# Antibody substitutions against a PTS lactose/cellobiose transporter subunit

The target was subunit IIA of a PTS lactose/cellobiose transporter from Lactobacillales. Its site was a largely helical surface mixing polar, charged and hydrophobic side chains.

Target sequence: MMKSNTQSNENLDAAMNLIVNGGNARSSAMAAIKAARMGDFETAAAKLAEADTYIKEAHTKETALLTAEASGEPVNITLLMIHGQDHLMNAITIRDLADEFITLYQRQAKQ

The binder was an antibody Fv, with its heavy chain (HC) and light chain (LC) each numbered sequentially.

Starting design: VH: EVQLVESGGGLVQPGRSLRLSCAASGFIFRIAIMHWVRQAPGKGLEWVSGILQVSNKIDYADSVKGRFTISRDNAKNSLYLQMNSLRAEDTALYYCAKMGLFLLDDTFGMEYWGQGTLVTVSS VL: DIQMTQSPSSLSASVGDRVTITCRASQSIGSYLNWFQHKPGKAPKLLIYGASNLQSGVPSRFSGSGSGTDFTLTISSLQPEDFATYYCQQQLYATTATFGQGTKLEIK

Folding the sequences together gives this model.
Amino acid sequence: MMKSNTQSNENLDAAMNLIVNGGNARSSAMAAIKAARMGDFETAAAKLAEADTYIKEAHTKETALLTAEASGEPVNITLLMIHGQDHLMNAITIRDLADEFITLYQRQAKQ
Amino acid sequence: EVQLVESGGGLVQPGRSLRLSCAASGFIFRIAIMHWVRQAPGKGLEWVSGILQVSNKIDYADSVKGRFTISRDNAKNSLYLQMNSLRAEDTALYYCAKMGLFLLDDTFGMEYWGQGTLVTVSS
Amino acid sequence: DIQMTQSPSSLSASVGDRVTITCRASQSIGSYLNWFQHKPGKAPKLLIYGASNLQSGVPSRFSGSGSGTDFTLTISSLQPEDFATYYCQQQLYATTATFGQGTKLEIK
């Protein structure tokens, strides 16, 4: 088995980081909505905060690659990296909507 | 098949250090959330520390915070626990545990465990 | 910090009995509650995850229920291999956990 060069290993790590943390963020954001729907706003807040943690972790490797590209180093785009970015963008969107759903359910619970 | 094999336990004096290792196989280690759990003689299970897949999100039990450091080497499929300033109450069988897959509806629990490595801290 | 309190600490039962073990969290943990079986000389075994989901390979006589702060593990008809110590565990966040103090189930 031939080892990949440093660029190829960095791309795999970045892609896996995006997929895993993006997926975890989306899952936590959806869990926040579910908890809020059930009236458990304590759990809802905890899961939304967890989603934010995963989103922050997903950017770690992406920032390194973006910095390299901005400095003129070529970055090879792979299907896994695109898939990972899709997970992250979906997670950010779901997280923002989860915040709105929590607010909505909180207002409904006070009526 | 998932396998987790702990090593590095032994007899040490209070105030000394030990480093535990957990060798993982049978799954994609870099996507797994990993934990250390211990059981002191005659006592129940006590969670020690947890670590995310490829990032620095790490949590510790209050009883070990500041003294223990969890780390991982995804290239070597290995999890570590550096234990400094050991105390008699750290005497325990130390387990390495793997979280199940994350899913939208529920988080899976610690579904795979090693057999443990014994740490004895005494004068 | 989330504390988990199990009840009872120990109990004696006969083969065929229905056994119920309870677990209480110091704050809401939603459904993020797991149950483990632990026998001497073996690694802990996950029985129930997410309060009520039966882990693959676990007999259907085991069931879990509850949400929020109060949770129950039920063994509907106790078998000889079920004598063990049982732990609940909260896992509200993926990188943290807290175990209850355990319930030792013994043969009467």

All structures and outcomes here came from computational prediction, not laboratory measurement. Each candidate was built on the running best and compared with it.

## 1. HC serine 55 to tyrosine

In the starting design, HC Ser55 of CDR-H2 rested against target Glu57. Tyrosine was predicted to be severely damaging. The candidate had no reliable pose, perhaps because the ring needed more room than the loop had beside the helix.

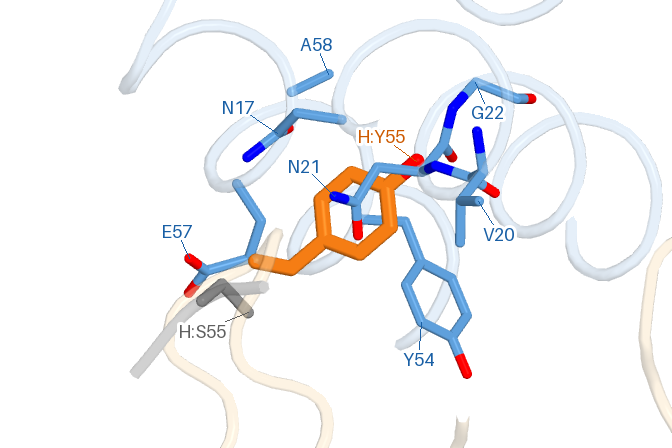
HC serine 55 to tyrosine, overlaid on the earlier pose near target Asn21, Tyr54 and Glu57, with the old side chain gray, the new one orange and target residues blue. Dashes in these pictures mark polar contacts in a single prediction; the text counts only contacts that most of the models share.

## 2. HC aspartate 105 to tyrosine

HC Asp105, in CDR-H3, had no consistent contact with the target. The substitution was predicted to be tolerated, and the starting design remained the running best. Tyrosine packed against target Met30 and formed a backbone hydrogen bond with Ser27, but these additions brought no evident gain.

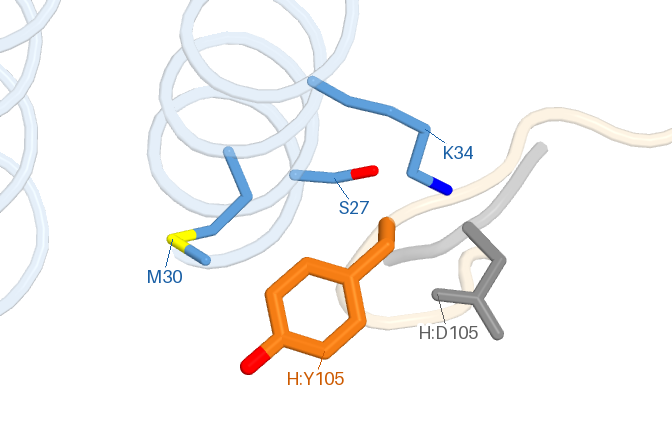
HC aspartate 105 to tyrosine, with target Ser27, Met30 and Lys34.

## 3. HC serine 55 to leucine

Leucine replaced the small, polar serine beside target Glu57. Predicted binding was much weaker, and the binder could not be placed with confidence. A hydrophobic side chain probably made a crowded, unsuitable neighbor for the glutamate.

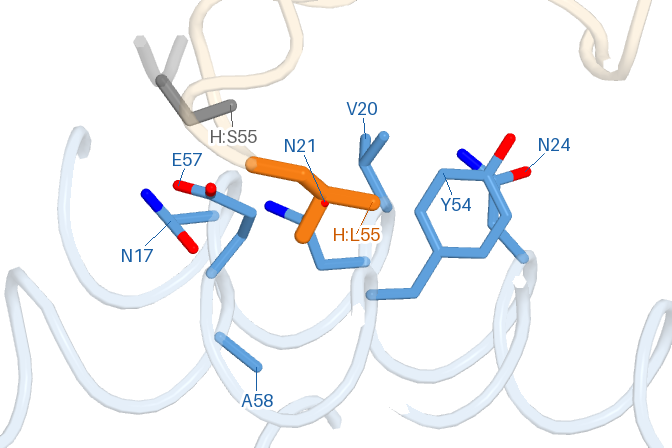
HC serine 55 to leucine, overlaid on the earlier pose near target Asn21, Tyr54 and Glu57.

## 4. HC serine 55 to isoleucine

The serine touching target Glu57 became isoleucine, which branches next to the backbone. This candidate ranked worse, though less drastically than leucine. Its pose was also uncertain, suggesting that rearranging the bulk did not make it fit.

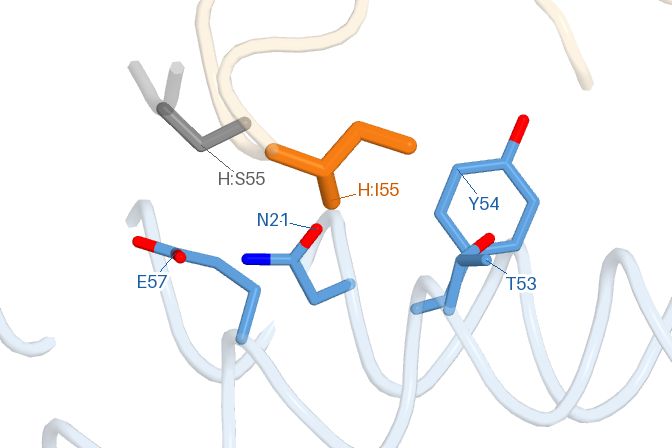
HC serine 55 to isoleucine, with target Asn21, Thr53, Tyr54 and Glu57.

## 5. LC glycine 30 to serine

LC Gly30, in CDR-L1, made a backbone hydrogen bond with target Thr43. Serine ranked far worse and yielded no dependable pose. Glycine allows close approach and unusual backbone angles, and the loop may have needed either.

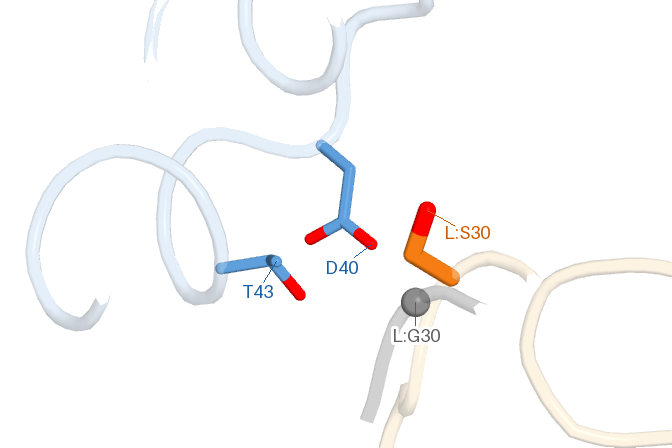
LC glycine 30 to serine, with target Asp40 and Thr43.

## 6. HC asparagine 56 to histidine

HC Asn56, in CDR-H2, only grazed target Glu57. Histidine was predicted to be advantageous, and this candidate became the running best.

The new residue packed against target Lys56, hydrogen-bonded to it and made a backbone hydrogen bond with Glu57. HC Leu52 also gained contact with Glu57, while HC Phe102 lost its packing against target Asn24. The imidazole probably suited this spot by offering both a flat surface for lysine's long chain and nitrogens for hydrogen bonding.

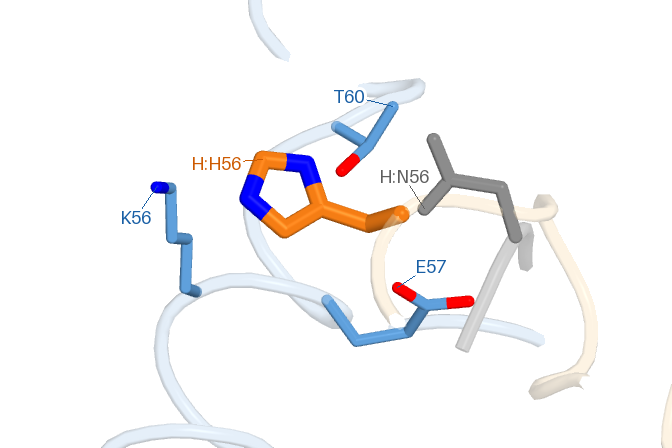
HC asparagine 56 to histidine, with target Lys56, Glu57 and Thr60.

## 7. HC isoleucine 31 to methionine

In the running best, HC Ile31 of CDR-H1 lay against target Met16 and Val20. With methionine, predicted binding was weaker.

Only the Met16 contact survived at this position. HC Leu52 lost its packing on target Glu57, HC His56 its backbone bond to that residue, and LC Leu92 its contact with target Ala46. The compact, branched isoleucine may have seated the binder better than a flexible chain could.

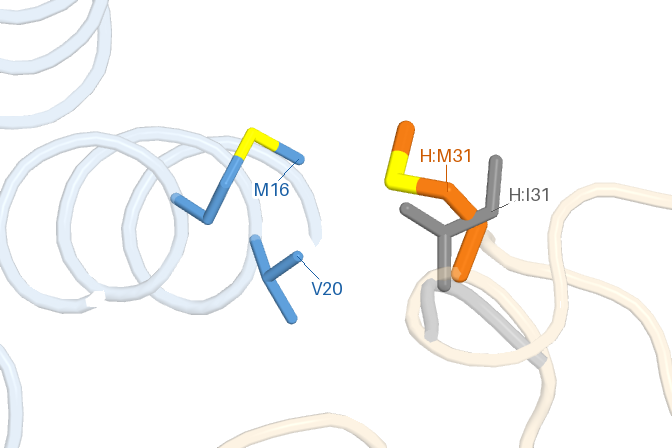
HC isoleucine 31 to methionine, with the old binder overlaid on the new pose beside target Met16 and Val20.

## 8. HC aspartate 106 to serine

HC Asp106, in CDR-H3, brushed target Ser27 and Ala31. Serine left the ranking essentially unchanged and was not carried forward. It made no lasting contact, so the aspartate had apparently contributed little on balance.

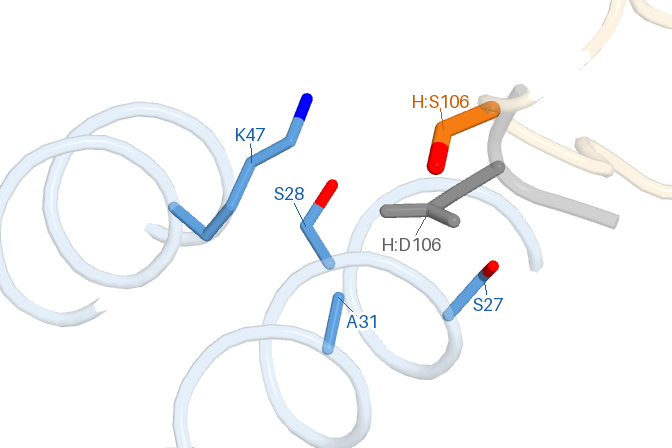
HC aspartate 106 to serine, with target Ser27, Ser28, Ala31 and Lys47.

## 9. HC serine 55 to glycine

HC Ser55 now formed a backbone hydrogen bond with target Glu57. Removing its side chain was predicted to be damaging.

Glycine had no stable target contact, and packing was lost between HC Leu52 and target Glu57 and between HC Lys57 and target Thr53. New contacts, from HC Arg30 to target Met16 and from HC Gln53 to target Asn24, did not compensate. Smallness alone was therefore insufficient, possibly because glycine loosened the loop.

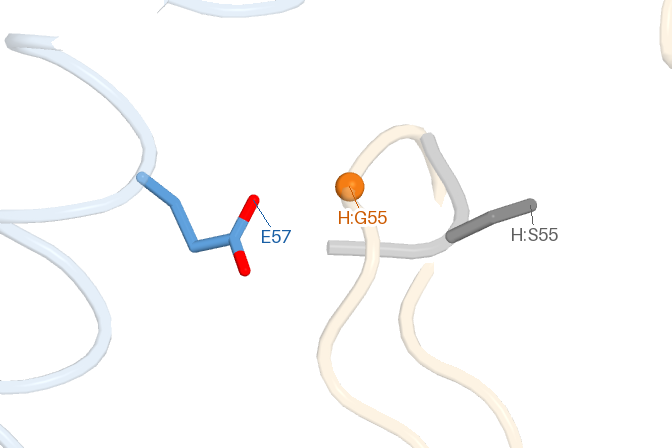
HC serine 55 to glycine, with the old binder overlaid on the new pose beside target Glu57.

## 10. HC serine 55 to arginine

Arginine placed a long, positively charged side chain where serine had bonded to target Glu57. The candidate ranked far worse, with no trustworthy pose. An opposite charge nearby did not guarantee a salt bridge. Together, the substitutions here suggested that serine was small enough to fit while still holding the loop in shape.

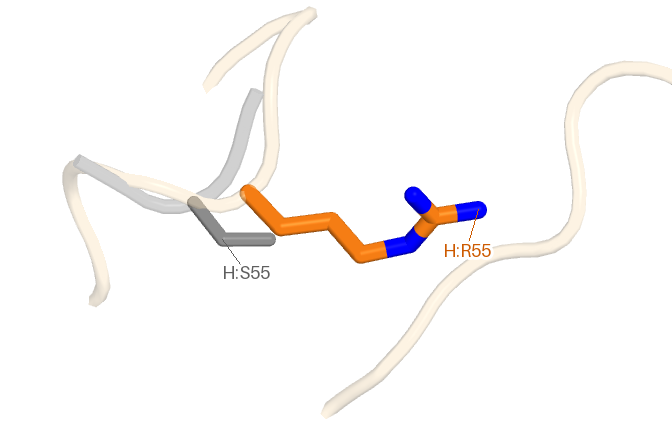
HC serine 55 to arginine, with no target residue near enough to be drawn.

## 11. HC aspartate 106 to asparagine

An amide replaced the carboxylate of HC Asp106, which lightly touched target Ser27 and Ala31. Predicted binding was stronger, and the new running best carried both HC His56 and HC Asn106.

Asparagine hydrogen-bonded to target Ser27, Ser28 and Lys47, and packed against Ser27 and Ala31. HC Leu103 gained contact with target Gly23, although LC Ser28 lost its bond to target Thr43. Serine had also removed the charge, without benefit, so the gain probably came from the amide's reach and its ability to both donate and accept hydrogen bonds.

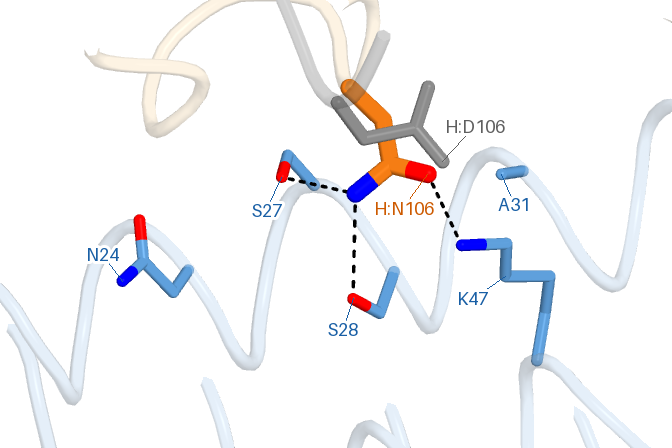
HC aspartate 106 to asparagine, with target Asn24, Ser27, Ser28, Ala31 and Lys47.

## 12. LC serine 28 to asparagine

LC Ser28, in CDR-L1, hydrogen-bonded to Asp40 in a target loop. Asparagine was predicted to be highly damaging. It kept that bond, so the contacts did not explain the decline.

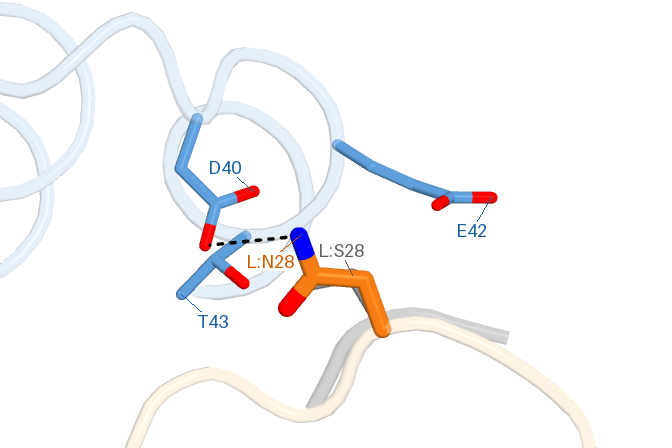
LC serine 28 to asparagine, with target Asp40, Glu42 and Thr43.

## 13. LC tyrosine 32 to histidine

LC Tyr32, also in CDR-L1, packed against target Thr43 and Lys47. The histidine candidate ranked much worse. It retained only a marginal contact with Lys47, suggesting that the smaller, more polar ring could not cover the same surface.

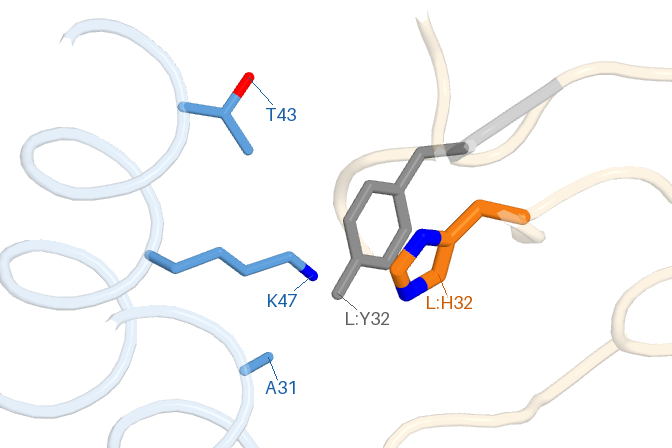
LC tyrosine 32 to histidine, with target Ala31, Thr43 and Lys47.

## 14. HC glutamine 53 to tyrosine

HC Gln53, in CDR-H2, hydrogen-bonded to target Asn21 and made a backbone bond with Glu57. Tyrosine weakened predicted binding and was not retained.

It kept the Glu57 bond, packed against target Val20 and Asn21, and hydrogen-bonded to Asn24 instead of Asn21. HC Leu103 and Leu104 gained backbone bonds with target Ser27. However, HC Ser55 and His56 lost their backbone bonds with target Glu57, and HC Leu103 left target Gly23. The ring may have made its contacts by displacing more valuable ones.

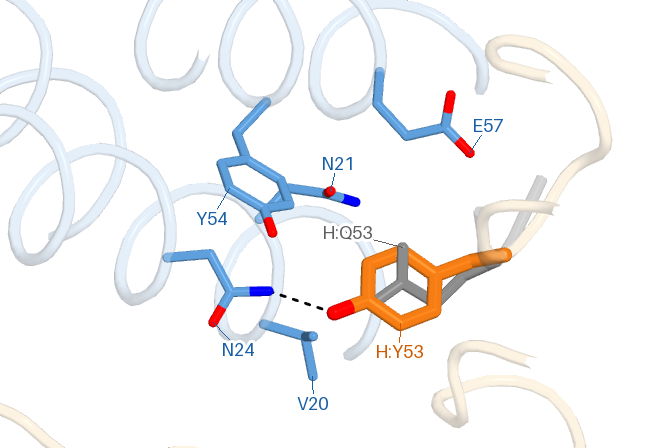
HC glutamine 53 to tyrosine, with target Val20, Asn21, Asn24, Tyr54 and Glu57.

## The resulting design

Candidate 11 was the overall best, combining HC asparagine 56 to histidine with HC aspartate 106 to asparagine. It ranked far better than the start, although its predicted interface was only moderately confident.

Final design: VH: EVQLVESGGGLVQPGRSLRLSCAASGFIFRIAIMHWVRQAPGKGLEWVSGILQVSHKIDYADSVKGRFTISRDNAKNSLYLQMNSLRAEDTALYYCAKMGLFLLDNTFGMEYWGQGTLVTVSS VL: DIQMTQSPSSLSASVGDRVTITCRASQSIGSYLNWFQHKPGKAPKLLIYGASNLQSGVPSRFSGSGSGTDFTLTISSLQPEDFATYYCQQQLYATTATFGQGTKLEIK

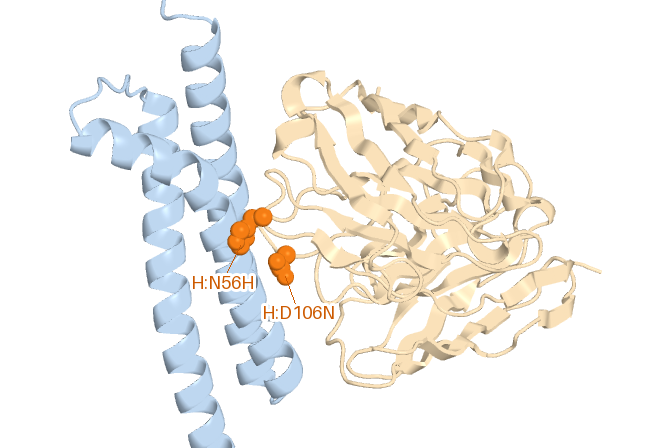
The final complex, with the target pale blue, the binder pale orange and the substituted side chains as orange spheres.

## What the predictions favored

On the heavy chain, the predictions favored a CDR-H2 loop bonded closely to target Glu57, with glutamine at HC 53, serine at HC 55 and histidine at HC 56 against target Lys56. They preferred branched, hydrophobic HC Ile31 over target Met16 and Val20, and a neutral amide at HC 106 among target Ser27, Ser28 and Lys47. On the light chain, they favored small Ser28 and Gly30 near target Asp40 and Thr43, and the broad ring of Tyr32 across target Thr43 and Lys47.

The salt bridge from HC Arg30 to target Asp13 and the contacts of LC residues 92 to 94 with target Ala46, Lys47 and Glu50 were present in both the starting and final designs, but those binder positions went untested.

The predictions disfavored either bulk or glycine at HC 55, larger residues at LC 28 and 30, a smaller ring at LC 32, and new contacts gained at the expense of the bonds around target Glu57.